# Changes to a minibinder against geranylgeranylglyceryl phosphate synthase

The target is geranylgeranylglyceryl phosphate synthase from Bacteroidota.

Target sequence: MAKTSIYDSLVQARASGQKQLAVLVDPDKAEGGQLSRLAALAEESKVDYFFVGGSLIVQDRLEECLQLLRSVSSIPRILFPGSAFQISDLADGLLFLSLISGRNAELLIGSHVIAAPYLKRSRLEVLPTGYMLVDGGAPTTVSYISNTFPIPADKDDIAACTAMAGEMLGLKMIFLDAGSGARQPVSTAMIEAVARSVDLPLIVGGGIRTPERALANVQAGADLIVVGNALETDPGLMRAMAQAIHSASRSEFASK

Starting binder sequence: SDDEDEEEFERRQDEAMDQGYRELRQVKEEVEDEEVFRERFQEIEREFYREAREIIEEYYASQ

The predicted pose of the binder on its target:
């Protein structure tokens, strides 16, 4: 049977109105037993992707995490890298994040020049991603490390124009991120504005703590919801999140 | 361009990455304070990027 790439799967899901959930796993915060239970629950809940990454991860912890997830689950593992040191062929793909919401040249294209030869020799599916930080009402690790200001929470037109520019420059997906620990998720108004403005898979994360918020976000036009922090304190919430998100998927019989 | 030159370029790239991994592992063992660890991590990362860029520039200057 032909193997479908991660990118083709994301594009097909968007085209068919399917709404998906990614669970964020930070290798520094997951112990082996807890990670195995999380992976089993993700399989049971029909989670669509693992995003694996953190800001300050050493490679040994990353590869231990990836090996364990692979041993327990067939859910695709996508690297969500915080640094060049988070490249591993033990994953399936990598979000090649360009921080287009900021004006830090190193995070726009600079570090990518250094990473490119390593990625070119890897077996990873590289996913060119327009990464956009949105103000979630609290300082975040990614905002601090990037030394950039996030897009203000109510500047929907700035977000839409930024995403359009990313699309025109050839990025293959948009990631709106309010950041881990955000008090507020990205607003549905901003999600709607971006979703109308580009023809790309739209990933949304940060501050999504309830099934109702996850549902509202996919109804507003998000294709893939990323949840991490809420699941660290309430793993049972994973099933409820997945059910809410998947319930918004367009039925094959109802599509035009 | 010589296949041996390309192989040496790739070896130097791999060694630079491996050195970064070793240094980060050592700092993780030495430092418990999160803010100090973050600063040391960023220093190692900057040094890696400087070295990796130099390897790229030297290779293409020799072509």
């Amino acid at each position: 049977m032909a193997k479908t790439s991660i990118y083709d799967s994301l594009v097909q899901a968007r085209a068919s109105g399917q709404k998906q959930l990614a669970v964020l796993v930070d290798p520094d915060k997951a112990e082996g037993g807890q990670l195995s239970r999380l992976a089993a629950l993700a399989e049971e809940s029909k989670v669509d992707y693992f995003f694996v990454g953190g800001s300050l991860i050493v490679q040994d912890r990353l590869e231990e995490c990836l090996q364990l997830l692979r041993s327990v689950s067939s859910i695709p593992r996508i690297l969500f890298p915080g640094s060049a040191f988070q490249i591993s062929d033990l994953a399936d793909g990598l979000l090649f994040l360009s921080l287009i919401s900021g004006r830090n040249a190193e995070l726009l294209i600079g570090s990518h020049v250094i990473a490119a030869p390593y990625l070119k020799r890897s077996r990873l599916e590289v996913l060119p991603t327009g990464y956009m930080l949105v103000d979630g009402g609290a300082p975040t690790t990614v905002s601090y490390i990037s030394n950039t200001f996030p897009i203000p929470a109510d500047k929907d037109d700035i977000a839409a124009c930024t995403a359009m520019a990313g699309e025109m420059l050839g990025l293959k997906m948009i990631f709106l991120d309010a950041g881990s620990g955000a008090r507020q998720p990205v607003s549905t108004a901003m999600i709607e504005a971006v979703a109308r403005s580009v023809d790309l898979p739209l990933i949304v994360g940060g501050g999504i703590r309830t099934p109702e918020r996850a549902l509202a976000n996919v109804q507003a036009g998000a294709d893939l919801i990323v949840v991490g922090n809420a699941l660290e304190t309430d793993p049972g919430l994973m099933r409820a999140m997945a059910q809410a998100i998947h319930s918004a998927s367009r039925s094959e019989f109802a599509s035009k | 361009s010589d296949d041996e030159d390309e192989e040496e370029f790739e070896r130097r790239q791999d060694e630079a990455m491996d050195q970064g991994y070793r240094e980060l592992r050592q700092v993780k063992e030495e430092v418990e304070d999160e803010e100090v660890f973050r600063e040391r991590f960023q220093e190692i990362e900057r040094e890696f990027y400087r070295e990796a860029r130099e390897i790229i520039e030297e290779y293409y200057a020799s072509q």

All structures and binding effects here are computed rather than measured, so they may be mistaken.

## p.Tyr21Arg + p.Glu34Arg

The mutant p.Tyr21Arg + p.Glu34Arg ranks better than the starting design and becomes the running best. On binder helix 1, Arg21 keeps the tyrosine's contacts with target Gln59 and Phe85 and adds hydrogen bonds to the backbone of Phe85 and Ile87. Arginine suits exposed loop carbonyls and probably explains the gain, since neither residue at binder position 34 steadily contacts the target.

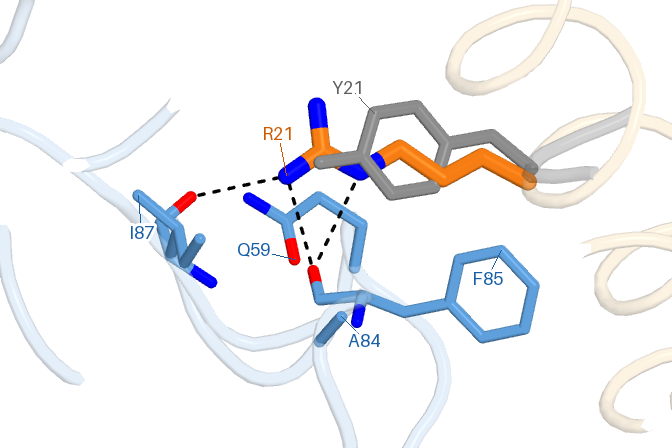
p.Tyr21Arg, with the old side chain gray, the new one orange, and target Gln59, Ala84, Phe85 and Ile87 blue. The close-ups each come from a single predicted structure, whose polar contacts are dashed; the text follows the consensus of the predictions, so the two can differ.

## p.Asp14Trp + p.Phe48Ile

With p.Asp14Trp + p.Phe48Ile, the design ranks far worse. On helix 1, Trp14 trades a salt bridge to target Arg121 for contact with Tyr118. On helix 2, Phe48 spans target Phe85, Ile114 and Tyr118, whereas isoleucine reaches only Phe85. Either loss could be responsible.

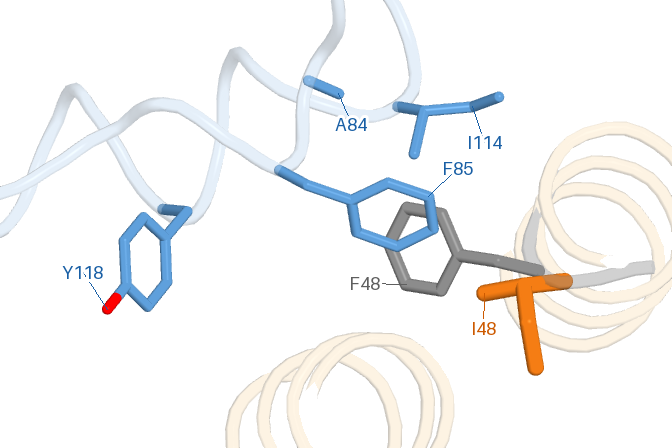
p.Phe48Ile beside target Ala84, Phe85, Ile114 and Tyr118.

## p.Gln13Ile + p.Tyr49Phe

The pair p.Gln13Ile + p.Tyr49Phe ranks far worse. On helix 1, Ile13 still meets target Tyr118 but loses glutamine's contact with Pro117 and its hydrogen bonds to Tyr118 and Arg121. On helix 2, Phe49 keeps the ring contacts but lacks the hydroxyl that bonds to the backbone of target Ala84. This mutant cannot separate those costs.

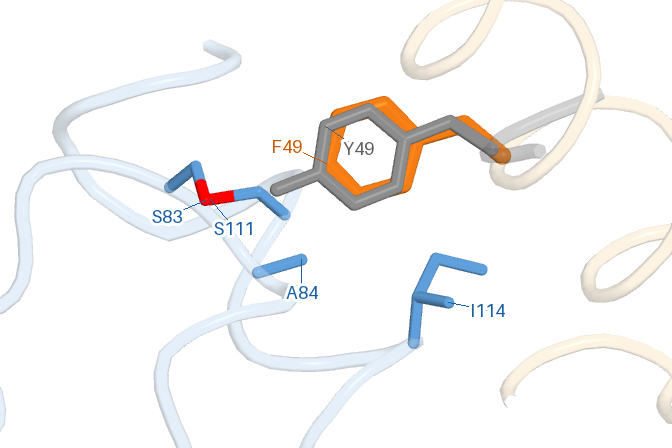
p.Tyr49Phe among target Ala84, Ser111 and Ile114.

## p.Glu45Gly

On its own, p.Glu45Gly ranks worse. Binder Glu45 lies against target Phe85, which glycine hardly reaches. The likely cost is lost packing, perhaps compounded by glycine's tendency to loosen a helix.

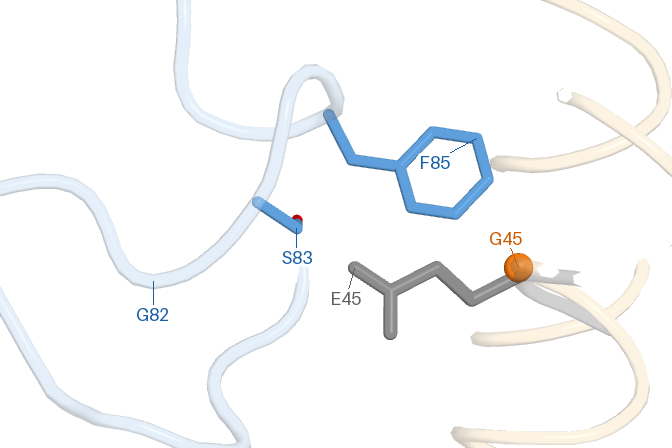
p.Glu45Gly near target Gly82, Ser83 and Phe85.

## p.Phe41Leu + p.Arg53His

Combining p.Phe41Leu + p.Arg53His leaves the ranking about the same, and neither change is kept. On helix 2, position 41 shifts from target Leu56 to Ser83 and Phe85, while His53 retains contact with target Ile114 but loses the salt bridge to Glu106. New contacts, including binder Ile44 against target Phe85, may offset the losses.

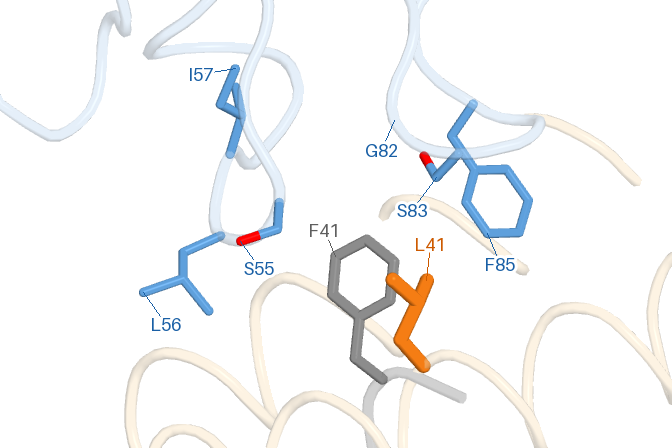
p.Phe41Leu beside target Leu56, Ser83 and Phe85.

## p.Leu24Thr + p.Tyr49Glu

The mutant p.Leu24Thr + p.Tyr49Glu ranks about level with the running best, which stays. Binder Thr24 only grazes target Phe85, where leucine rests against it. Binder Glu49 gives up tyrosine's contacts and hydrogen-bonds to target Ser111, close to the like-charged Glu106. The contacts do not readily explain why this costs so little.

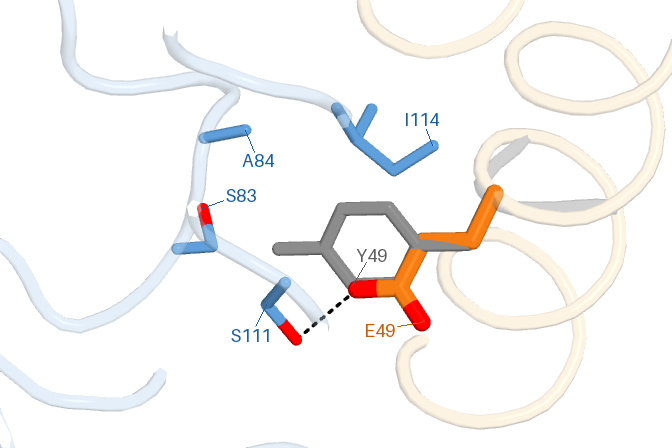
p.Tyr49Glu near target Ala84, Ser111 and Ile114.

## p.Tyr49Ser

Alone, p.Tyr49Ser ranks about the same and is not kept. Serine loses the contacts with target Ala84 and Ser111 and scarcely reaches Ile114. The tyrosine's ring and hydrogen bond therefore look dispensable, which casts suspicion on binder Ile13 in the earlier pair.

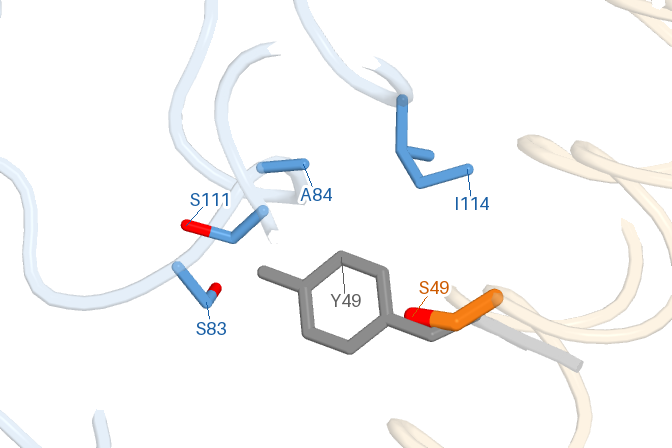
p.Tyr49Ser with target Ala84, Ser111 and Ile114.

## p.Met17Asp + p.Arg21His

Together, p.Met17Asp + p.Arg21His rank far worse. Binder Met17 bridges target Phe85 and Tyr118; aspartate reaches only Tyr118 and brings charge to an aromatic patch. Binder His21 keeps arginine's packing but loses its hydrogen bonds to the target backbone. Both changes plausibly hurt.

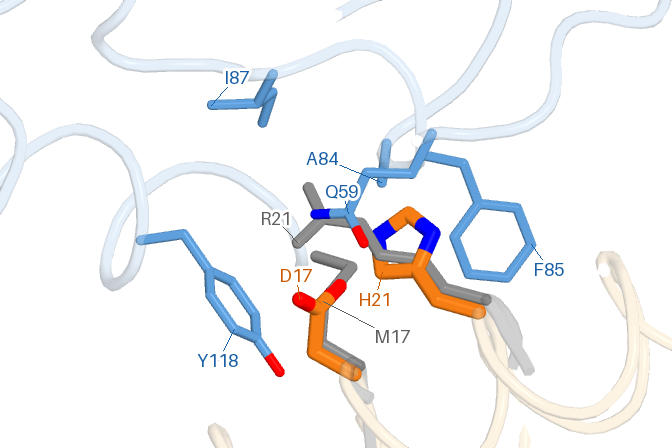
p.Met17Asp + p.Arg21His among target Gln59, Phe85, Ile87 and Tyr118.

## p.Glu10Tyr + p.Arg21Trp

The design carrying p.Glu10Tyr + p.Arg21Trp ranks worse. Binder Tyr10 leans on target Arg121, as glutamate does. Binder Trp21 preserves the packing and the hydrogen bond to target Phe85, but not the bond to Ile87. With its lone donor, the indole probably serves this loop less well than arginine.

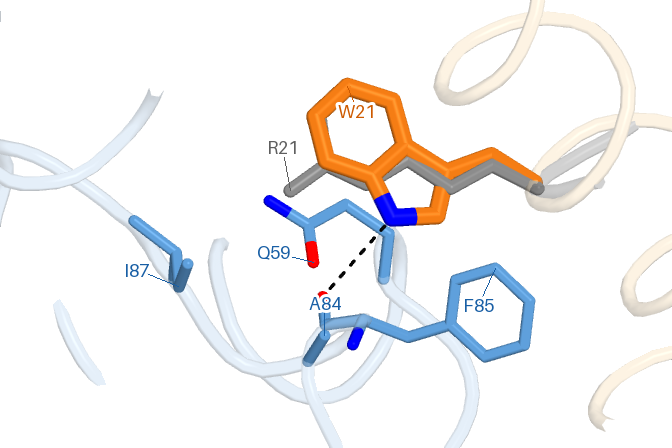
p.Arg21Trp beside target Gln59, Phe85 and Ile87.

## p.Lys28Tyr + p.Ala52Val

With p.Lys28Tyr + p.Ala52Val, the binder ranks worse. On helix 1, Tyr28 replaces a salt bridge to target Asp28 with hydrogen bonds to Asp28 and Arg61. On helix 2, Val52 still meets target Ile114, but binder Arg53 loses that contact and binder Tyr49 leaves target Ala84. The lost charge pair or crowding by valine could be the cause.

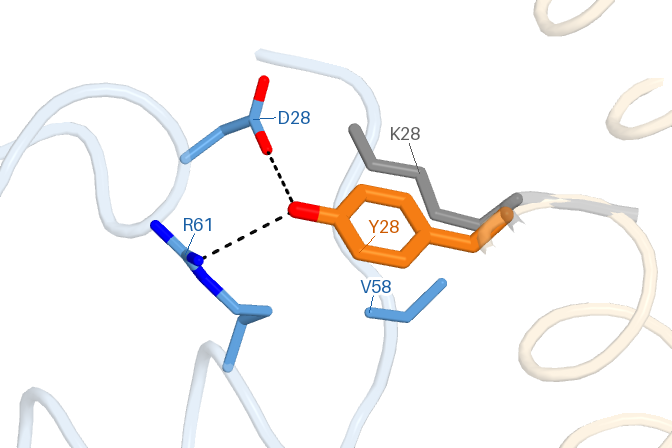
p.Lys28Tyr near target Asp28, Val58 and Arg61.

## p.Gln13Leu + p.Phe41Tyr

The pair p.Gln13Leu + p.Phe41Tyr ranks better, and both changes enter the running best. Binder Tyr41 keeps contact with target Leu56, adds Phe85, and hydrogen-bonds to Ser83 and the Ile57 backbone. Its hydroxyl seems well suited to the polar groups of these loops.

Binder Leu13 loses the hydrogen bond to target Arg121 but, unlike isoleucine, preserves the Pro117 contact and the bond from its own backbone to Tyr118. Leucine may fit this helix better than its β-branched isomer, though neither change is tested alone.

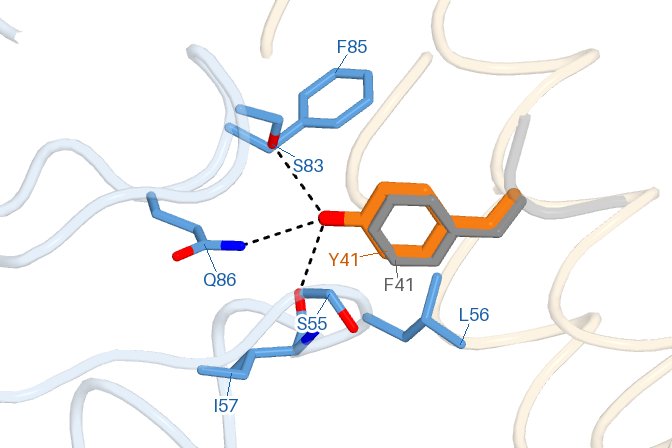
p.Phe41Tyr among target Leu56, Ile57, Ser83 and Phe85.

## p.Asp14Ser + p.Ala16Tyr

The mutant p.Asp14Ser + p.Ala16Tyr ranks far worse than the new running best. Binder Ser14 loses the salt bridge to target Arg121, and binder Tyr16 finds no stable partner. Contacts with target Phe85 and Tyr118 also thin out. Both mutants lacking binder Asp14 fall steeply, suggesting that its charge matters, although each carries another change.

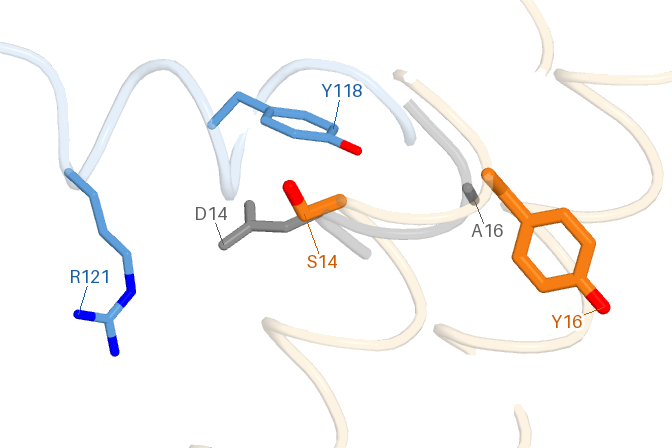
p.Asp14Ser + p.Ala16Tyr near target Tyr118 and Arg121.

## p.Glu10Tyr + p.Phe37Tyr

Adding p.Glu10Tyr + p.Phe37Tyr hardly moves the ranking, so the running best stands. Binder Tyr10 gains contact with target Pro117, and Tyr37 on helix 2 adds a hydrogen bond to the backbone of target Leu56. Meanwhile binder Tyr41 loses its bond to target Ser83 and its contact with Phe85, which may cancel those gains.

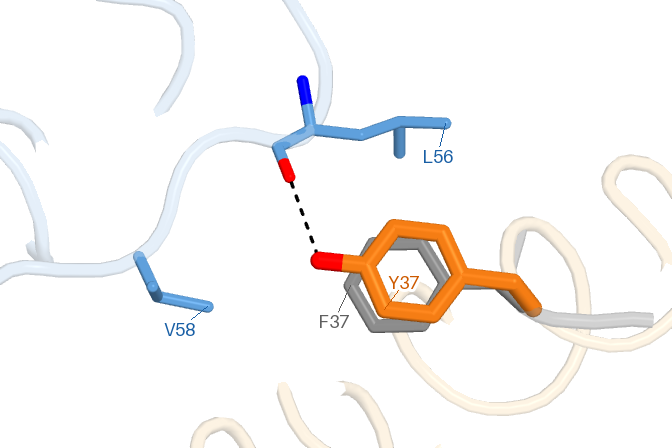
p.Phe37Tyr beside target Leu56 and Val58.

## p.Tyr49Lys

The single change p.Tyr49Lys ranks better and is carried forward. Lysine gives up target Ala84 but forms a salt bridge with Glu106, hydrogen-bonds to Ser111 and still lies along Ile114. Binder Glu45 now bonds to the backbone of target Ala84 instead. Since the serine and glutamate mutants bring no gain, a positive charge on a long side chain is the likely advantage.

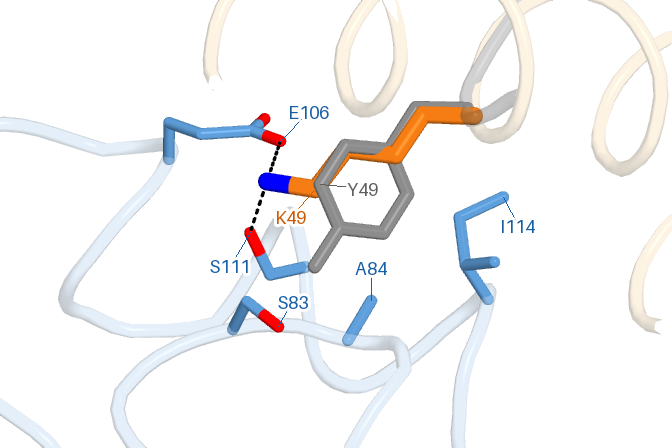
p.Tyr49Lys among target Ala84, Glu106, Ser111 and Ile114.

## p.Met17Leu + p.Phe48Leu

With p.Met17Leu + p.Phe48Leu, the design ranks far worse. Binder Leu17 retains methionine's partners, target Phe85 and Tyr118. Binder Leu48 keeps target Phe85 but loses Ala84, Ile114 and Tyr118. This echoes the isoleucine mutant and suggests that smaller aliphatic side chains cannot cover the patch, though Leu17 may contribute.

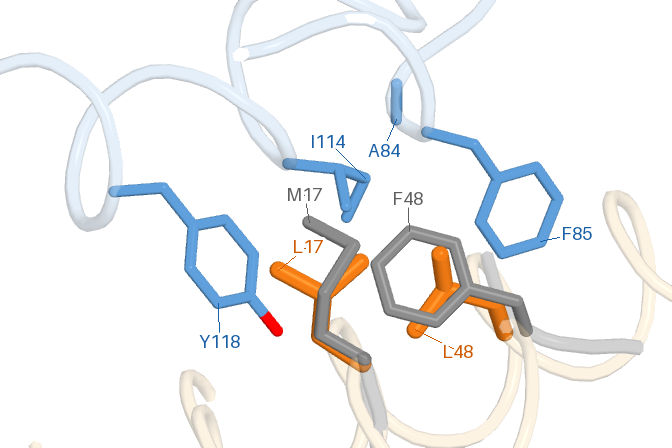
p.Met17Leu + p.Phe48Leu beside target Ala84, Phe85, Ile114 and Tyr118.

## The final design and what the target wants

The overall best carries p.Gln13Leu + p.Tyr21Arg + p.Glu34Arg + p.Phe41Tyr + p.Tyr49Lys. It ranks far better than the start, and its interface is predicted with confidence.

Final sequence: SDDEDEEEFERRLDEAMDQGRRELRQVKEEVEDREVFRERYQEIEREFKREAREIIEEYYASQ

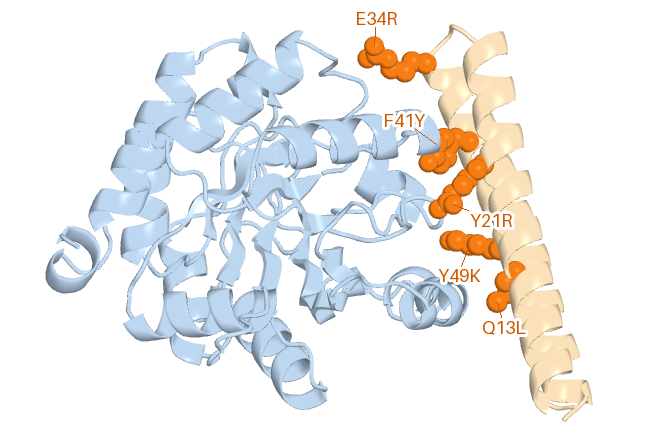
The final complex, with the target pale blue, the binder pale orange and the changed side chains as orange spheres.

The predictions favor a hydrophobic center over target Phe85, Ile114 and Tyr118, supplied by the binder's broad Phe48 ring and flexible Met17, and flanked by Leu13 and the Glu45 side chain.

Around it, they favor polar groups with specific partners. Binder Asp14 pairs with target Arg121, and binder Lys49 with target Glu106. The target's loops suit a long hydrogen-bond donor at binder position 21 and a hydroxyl-bearing ring at 41. Of the changes kept, only Lys49 has its benefit isolated.

The predictions argue against glycine at binder position 45. Less directly, from paired changes, they discourage shrinking Phe48, removing the charge at 14 or 28, replacing Arg21 with an aromatic residue, and placing isoleucine at 13 or aspartate at 17. Extra contacts at the rim, as at binder positions 10 and 37, bring no evident predicted gain.